# Redesigning a minibinder for a Sphingobium acyl carrier protein

Target, an acyl carrier protein from Sphingobium: MARGGDIGMADVAALFADVFGIPAETVESATSADDVGTWDSMGHLVLIQTIEERFRITLEMNEMFEIVDAGSALTVLQRHGASGHA

Starting minibinder: SSVRERLRAVFRPVYERLKDKFPIPEEEFERFVDGAAEIFERKGLDPEEEGLEFLKNFPGFPEEMREEIRRIIAQ

Predicted starting complex, target first:
Amino acid sequence: MARGGDIGMADVAALFADVFGIPAETVESATSADDVGTWDSMGHLVLIQTIEERFRITLEMNEMFEIVDAGSALTVLQRHGASGHA
Amino acid sequence: SSVRERLRAVFRPVYERLKDKFPIPEEEFERFVDGAAEIFERKGLDPEEEGLEFLKNFPGFPEEMREEIRRIIAQ
Repeated sequence: MARGGDIGMADVAALFADVFGIPAETVESATSADDVGTWDSMGHLVLIQTIEERFRITLEMNEMFEIVDAGSALTVLQRHGASGHA
Repeated sequence: SSVRERLRAVFRPVYERLKDKFPIPEEEFERFVDGAAEIFERKGLDPEEEGLEFLKNFPGFPEEMREEIRRIIAQ
């Protein structure tokens, strides 16, 4: 996939590995806090901060709540990546 | 007063009722307030206007705790 705005599950998997300390290869669309012990209240705050810093985007408040699994994280990132890179 | 102090004041009544069912140490409450305040400062959010909505919808709490938070705020 071309760089410069194309974001895929591999990018989310790398993000989750860095934030939660889990192997990237274990990340699936349905991977949620139920599956990840380090994804607690503080883990979610760190996830939000890391997304904004790494991808250089500003999440709306409702988007911070939308992210509940790897799939929803990807959806939110793609929404910003497709619109923010040009 | 600071965003952190204002946010703490908004969150504290919920925390005090939540403690009846969940053993949440003051230290953990304060850490959450600090992290949330950092977000509020960065985004320019108003603690009094946005604080309870943030708390009600925050997905990082265990399911039973989220249900109780929503119940408390709905009262």

All structures, and all verdicts on whether binding rose, fell or held steady, were computed rather than measured.

## 1. L18I and E50M

Binder L18, in helix 1, had no steady contact with the target, while E50, in helix 3, lay against target M61. Together, the replacements were predicted to be helpful, and both were kept. I18 stayed out of the interface, and M50 still touched M61. A nonpolar neighbour may have suited that methionine better than a charged one, but neither replacement was tested alone.

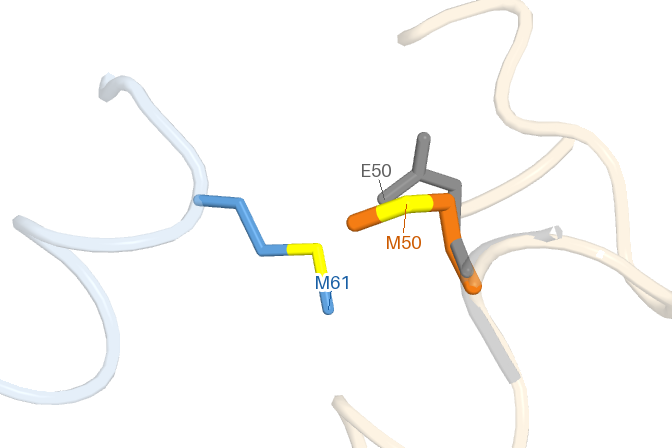
E50M beside target M61, with the old side chain in gray, the new one in orange and target residues in blue. Dashes in these pictures mark polar contacts in a single prediction; the text follows the consensus of the predictions, so the two can differ.

## 2. F54I

Binder F54, in helix 3, rested against target M61 and F65. Isoleucine was predicted to be very harmful, and the design was dropped. The complex could no longer be modelled with confidence. Although hydrophobic, isoleucine is shorter and branches near the backbone, so it may have fitted the ring's space poorly.

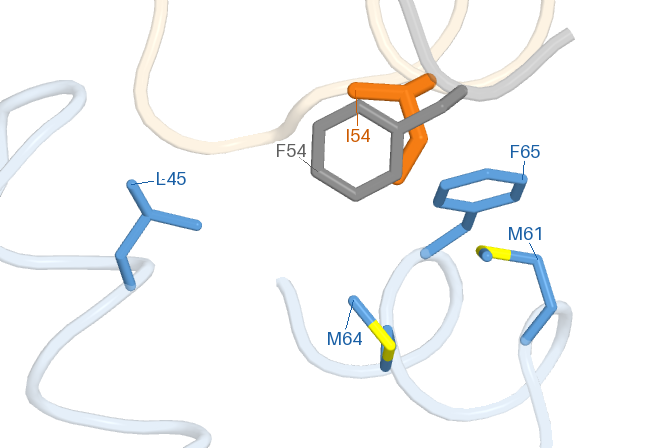
F54I with target L45, M61, M64 and F65.

## 3. K21I

Binder K21, in helix 1, made no lasting contact with the target. This replacement was predicted to be harmless but brought no gain, so lysine stayed. I21 was also away from the interface, which probably explained why losing the charge mattered so little.

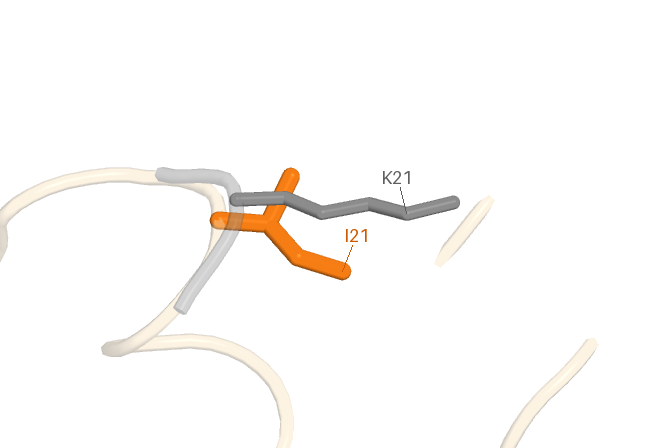
K21I, with no target residue near enough to be drawn.

## 4. K43D and F58N

In helix 2, binder K43 formed a salt bridge with target E52, hydrogen-bonded to the L59 backbone and touched M64. F58, in the loop after helix 3, lay against target S41, H44 and L45. The prediction for the pair was strongly harmful, and it was discarded. No reliable binding mode emerged. Aspartate could have repelled E52, and asparagine gave up a ring's packing surface; either might have been responsible.

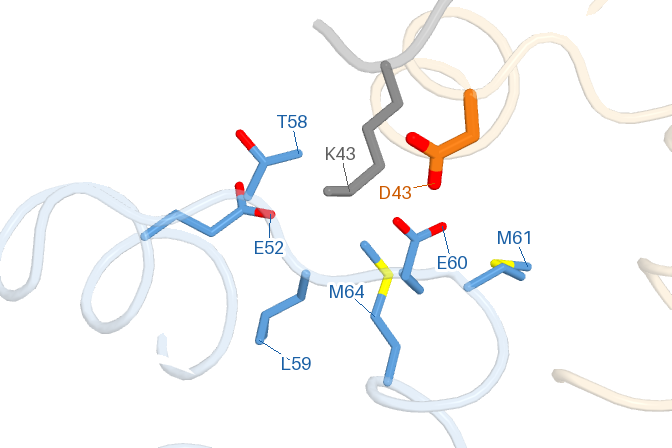
K43D among target residues including E52, L59 and M64.

## 5. R31K and F54Y

Binder R31, in helix 2, touched target M42, and F54 met target M61 and F65. These chemically conservative replacements were predicted to be very harmful and were not kept. The binder's placement became uncertain. Tyrosine's hydroxyl may have been hard to accommodate among nonpolar side chains, though R31K could have contributed.

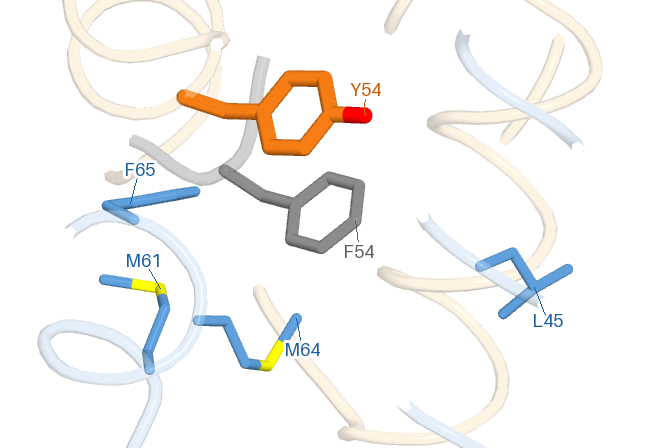
F54Y with target L45, M61, M64 and F65.

## 6. R42K and F54L

Binder R42, in helix 2, made a salt bridge with target E52, while F54 lay against target M61 and F65. The combination was predicted to be harmless, without displacing the best design so far. K42 preserved the salt bridge, L54 reached both of the ring's partners, and binder F40 gained contact with M61. A ring at 54 thus seemed dispensable here. Leucine, like phenylalanine, branches farther from the backbone than isoleucine, which may explain its better fit.

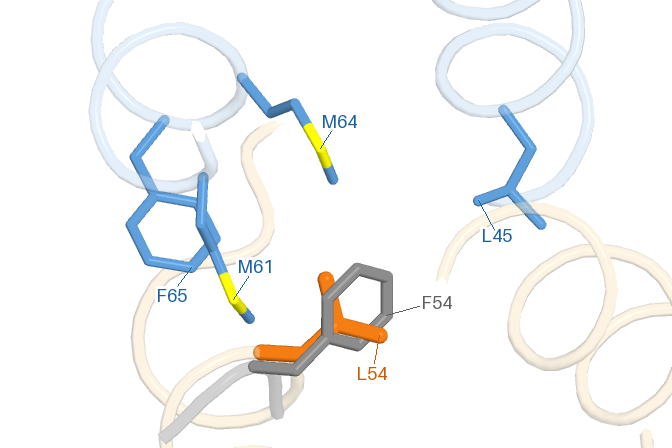
F54L with target L45, M61, M64 and F65.

## 7. F58H

The binder's loop residue F58 touched target S41, H44 and L45. Histidine was predicted to be harmless, with no advantage, and was not adopted. H58 retained those contacts and added a hydrogen bond to the S41 backbone. Binder F32 also reached target M42, while I39 and F54 reached target L45. The new bond may only have offset the cost of burying a more polar ring.

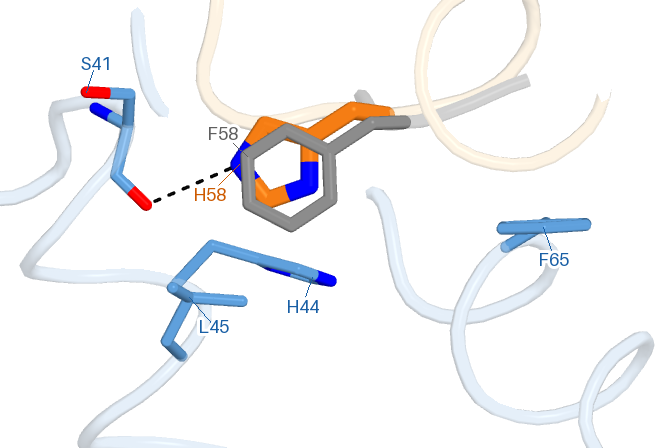
F58H with target S41, H44, L45 and F65.

## 8. K43H

Binder K43 paired with the charge of target E52, bonded to the L59 backbone and leaned on M64. This replacement was predicted to be helpful and became part of the best design so far. H43 hydrogen-bonded to E52 and touched target T58 and M64. Elsewhere, the binder's G35 backbone bonded to target Q49, I39 met target I48, and F54 met target L45. A compact ring that could still donate a hydrogen bond may have let helix 2 settle more snugly.

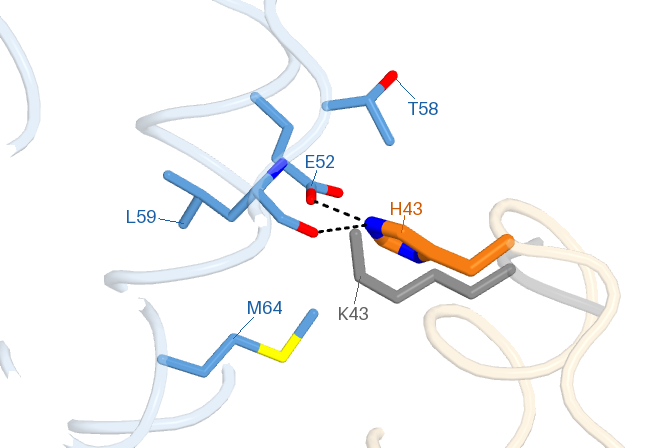
K43H with target E52, T58, L59 and M64.

## 9. F58H with H43 in place

Binder F58, the loop residue against target S41, H44 and L45, was again replaced by histidine. This time the change was predicted to be very harmful, so phenylalanine remained. H58 made the same contacts as in design 7, including the S41 backbone bond, and binder I39 gained target L45. These contacts did not explain the loss. The two designs differed only at 43, suggesting that the effect of H58 depended on the rest of the binder.

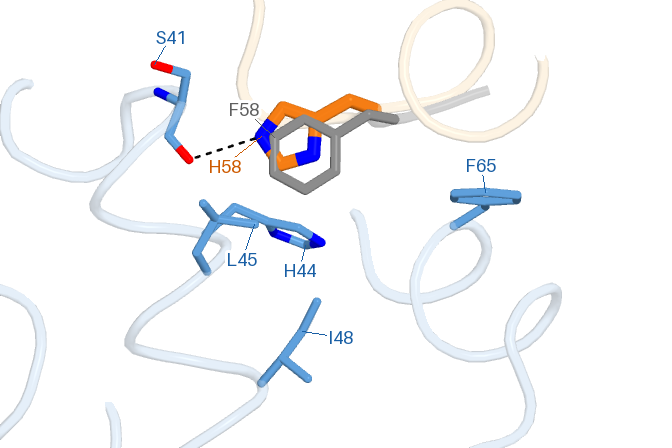
F58H with target S41, H44, L45, I48 and F65.

## 10. R31M and F32G

In helix 2, binder R31 touched target M42, and F32 covered target S41 and L45. Predicted to be strongly harmful, the pair was rejected. M31 only grazed M42, and G32 hardly reached M42 or L45. The bond from binder G35 to target Q49 disappeared, as did the contact of F54 with target L45. Glycine removes the whole side chain and tends to destabilize helices, making it the likelier cause, although it was not tested separately.

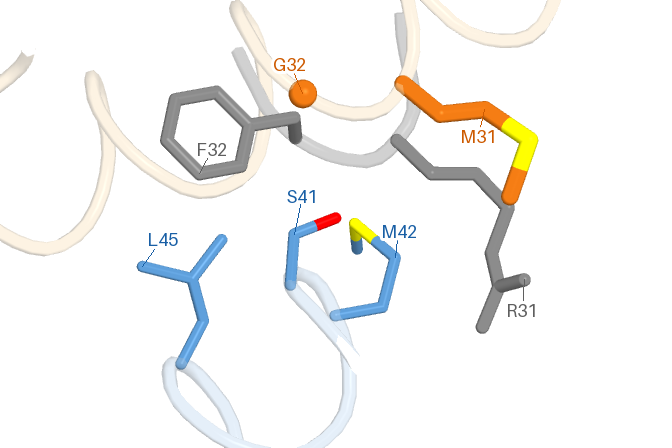
F32G and R31M with target S41, M42 and L45.

## 11. M50N and F58H

Binder M50 lay against target M61, and F58 against target S41, H44 and L45. The two replacements were predicted to be helpful together, and both were carried forward. N50 still touched M61, while H58 kept the ring's contacts and bonded to the S41 backbone. Only M50N separated this design from design 9, so asparagine made the difference when H43 and H58 were present. The contacts did not reveal why, but M61 evidently did not require a hydrophobic partner at 50.

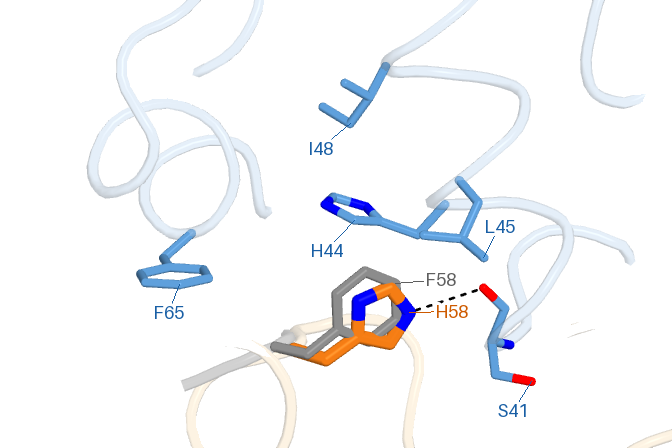
F58H with target S41, H44, L45, I48 and F65.

## 12. I39V and R42F

Binder I39, in helix 2, now touched target L45, I48, Q49 and M64, and R42 formed salt bridges with target E52 and E53. The pair was predicted to be harmless but no better, and was set aside. The shorter V39 lost only L45, F42 lay against E52, and the binder's own E53 gained contact with target F65. The salt bridges at 42 appeared nonessential, perhaps because new packing compensated.

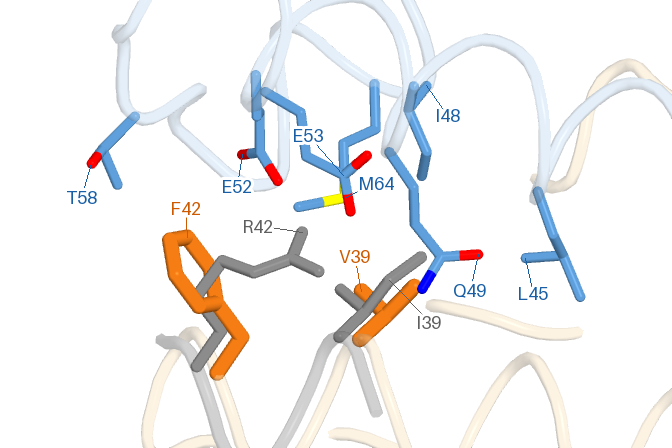
I39V and R42F among target residues including L45, I48, Q49, E52, E53 and M64.

## 13. R31F and H43V

Binder R31 rested on target M42. H43 hydrogen-bonded to target E52 and the L59 backbone, and touched T58 and M64. This design was predicted to be very harmful to binding and was abandoned. It gave no trustworthy model of the complex. Valine's side chain cannot form hydrogen bonds, a plausible cause, though the ring at 31 may have shared the blame.

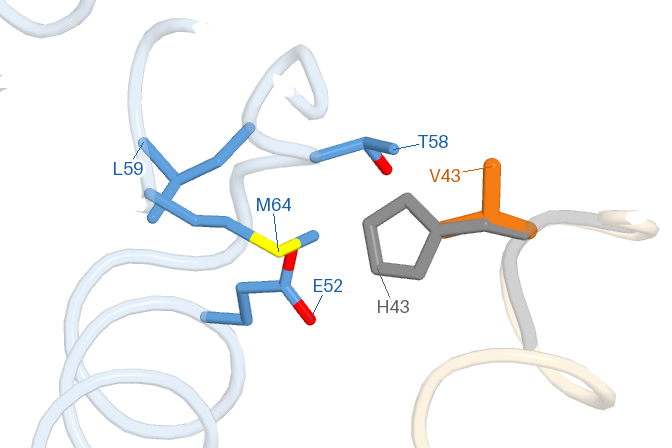
H43V, overlaid on the earlier design's pose, with target E52, T58, L59 and M64.

## 14. R31A

The long side chain of binder R31 touched target M42. Trimming it to alanine was predicted to be harmless; with nothing gained, arginine stayed. A31 still reached M42, so neither charge nor length seemed necessary. This cast more suspicion on the accompanying replacements in designs 5, 10 and 13, without clearing the larger residues tried at 31.

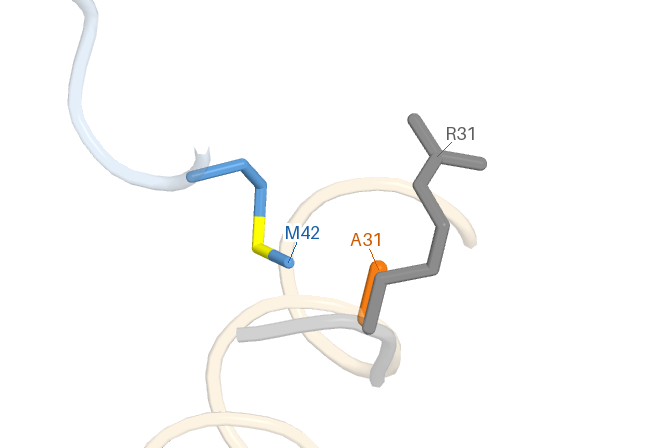
R31A beside target M42.

## 15. E38R

Binder E38, in helix 2, hydrogen-bonded to target Q49. The charge reversal was predicted to be harmless, and the best design so far stood. R38 only brushed Q49, while binder R42 lost its salt bridge with target E53 and gained packing against E52. These probably exposed polar contacts seemed to contribute little overall.

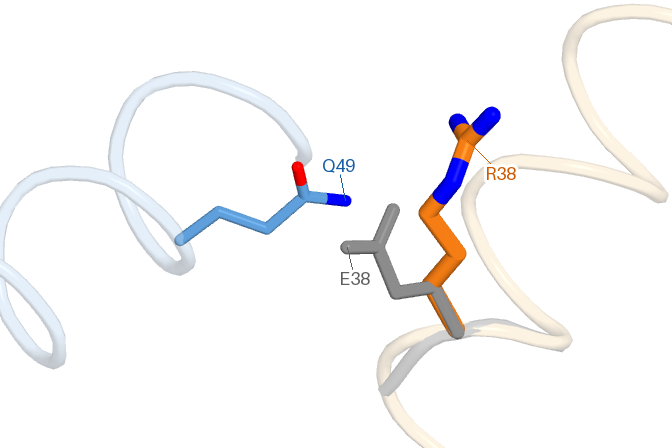
E38R beside target Q49.

## 16. F54T

Binder F54 now sat against target L45 and M61. Threonine was predicted to be severely harmful and was not retained. The binder could not be placed reliably on the target. Small, polar and branched near the backbone like isoleucine, threonine probably left this hydrophobic patch poorly filled.

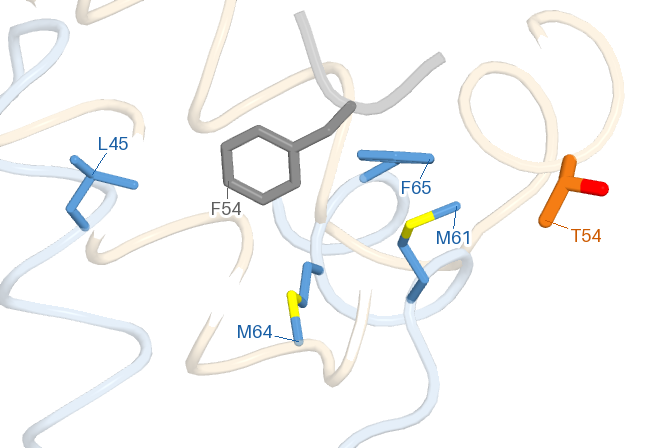
F54T, overlaid on the earlier design's pose, with target L45, M61, M64 and F65.

## 17. E53P and F54M

In helix 3, binder E53 touched target M61, and F54 touched target L45 and M61. The prediction was strongly harmful, and neither replacement was kept. No dependable complex was obtained. Proline lacks the backbone hydrogen needed for helical bonding and may have distorted helix 3, so the design said little about methionine at 54 alone.

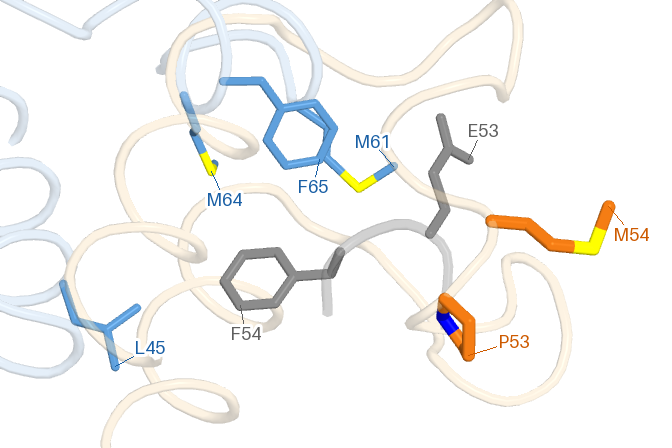
E53P and F54M, overlaid on the earlier design's pose, with target L45, M61, M64 and F65.

## 18. A36V

Binder A36, in helix 2, only just reached target L45. Valine was predicted to be helpful and joined the best design so far. V36 made firm contact with L45, although binder I39 lost target I48. The extra methyl groups probably filled spare room beside the leucine, burying more nonpolar surface.

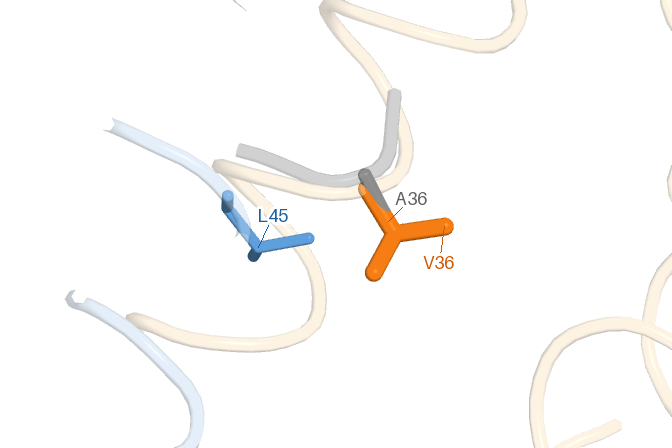
A36V beside target L45.

## 19. H43M

Binder H43 hydrogen-bonded to target E52 and the L59 backbone, and touched M64. Methionine was predicted to be very harmful, so histidine stayed. M43 lay against target L59, E60 and M64 but made neither hydrogen bond. Binder I39 gained target I48, and F54 gained target M64. Extra packing apparently could not make up for the lost polar interactions, consistent with lysine and histidine faring best here.

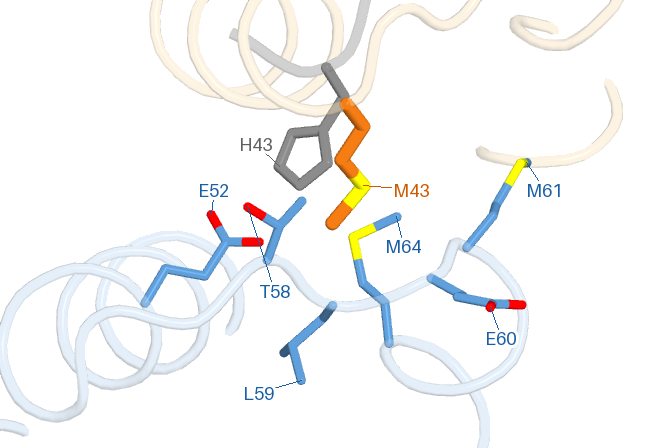
H43M among target residues including E52, L59, E60 and M64.

## What this target wants from a binder

Design 18 was the best overall, carrying L18I, A36V, K43H, E50N and F58H. It was predicted to bind far better than the starting design, and its interface was modelled with confidence.

Final sequence: SSVRERLRAVFRPVYERIKDKFPIPEEEFERFVDGVAEIFERHGLDPEENGLEFLKNHPGFPEEMREEIRRIIAQ

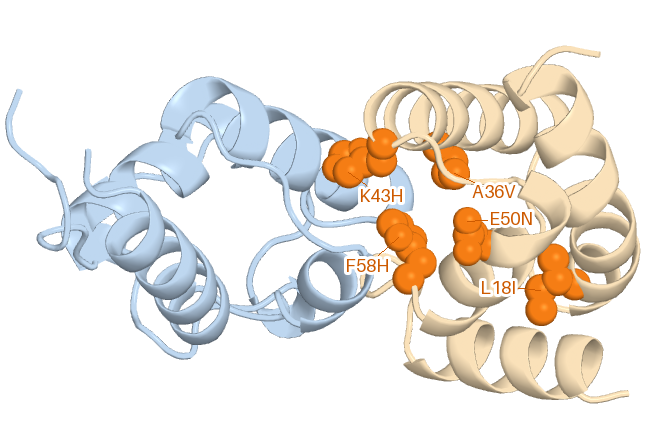
The final complex, with the target in pale blue, the binder in pale orange and side chains that differed from the start as orange spheres.

The predictions favored hydrophobic cover for target L45, M61, M64 and F65, supplied chiefly by binder F32, V36, I39 and F54. Valine beat alanine at 36. Position 54 suited phenylalanine, or leucine in the one pairing tried, while isoleucine and threonine fared badly.

At binder position 43, they favored a hydrogen-bond donor facing target E52 and the L59 backbone, with histidine ahead of lysine. Position 58 suited a ring against target S41, H44 and L45, in a loop where binder G60 also bonded to the S41 backbone. With H43 present, histidine at 58 was favored alongside N50 but not M50, so these positions were best judged together.

Binder positions 21, 31, 38 and 42 each tolerated a change of charge. The predictions argued against a nonpolar residue at 43 and, less conclusively because they came in pairs, against aspartate at 43, glycine at 32, proline at 53, tyrosine at 54 and asparagine at 58.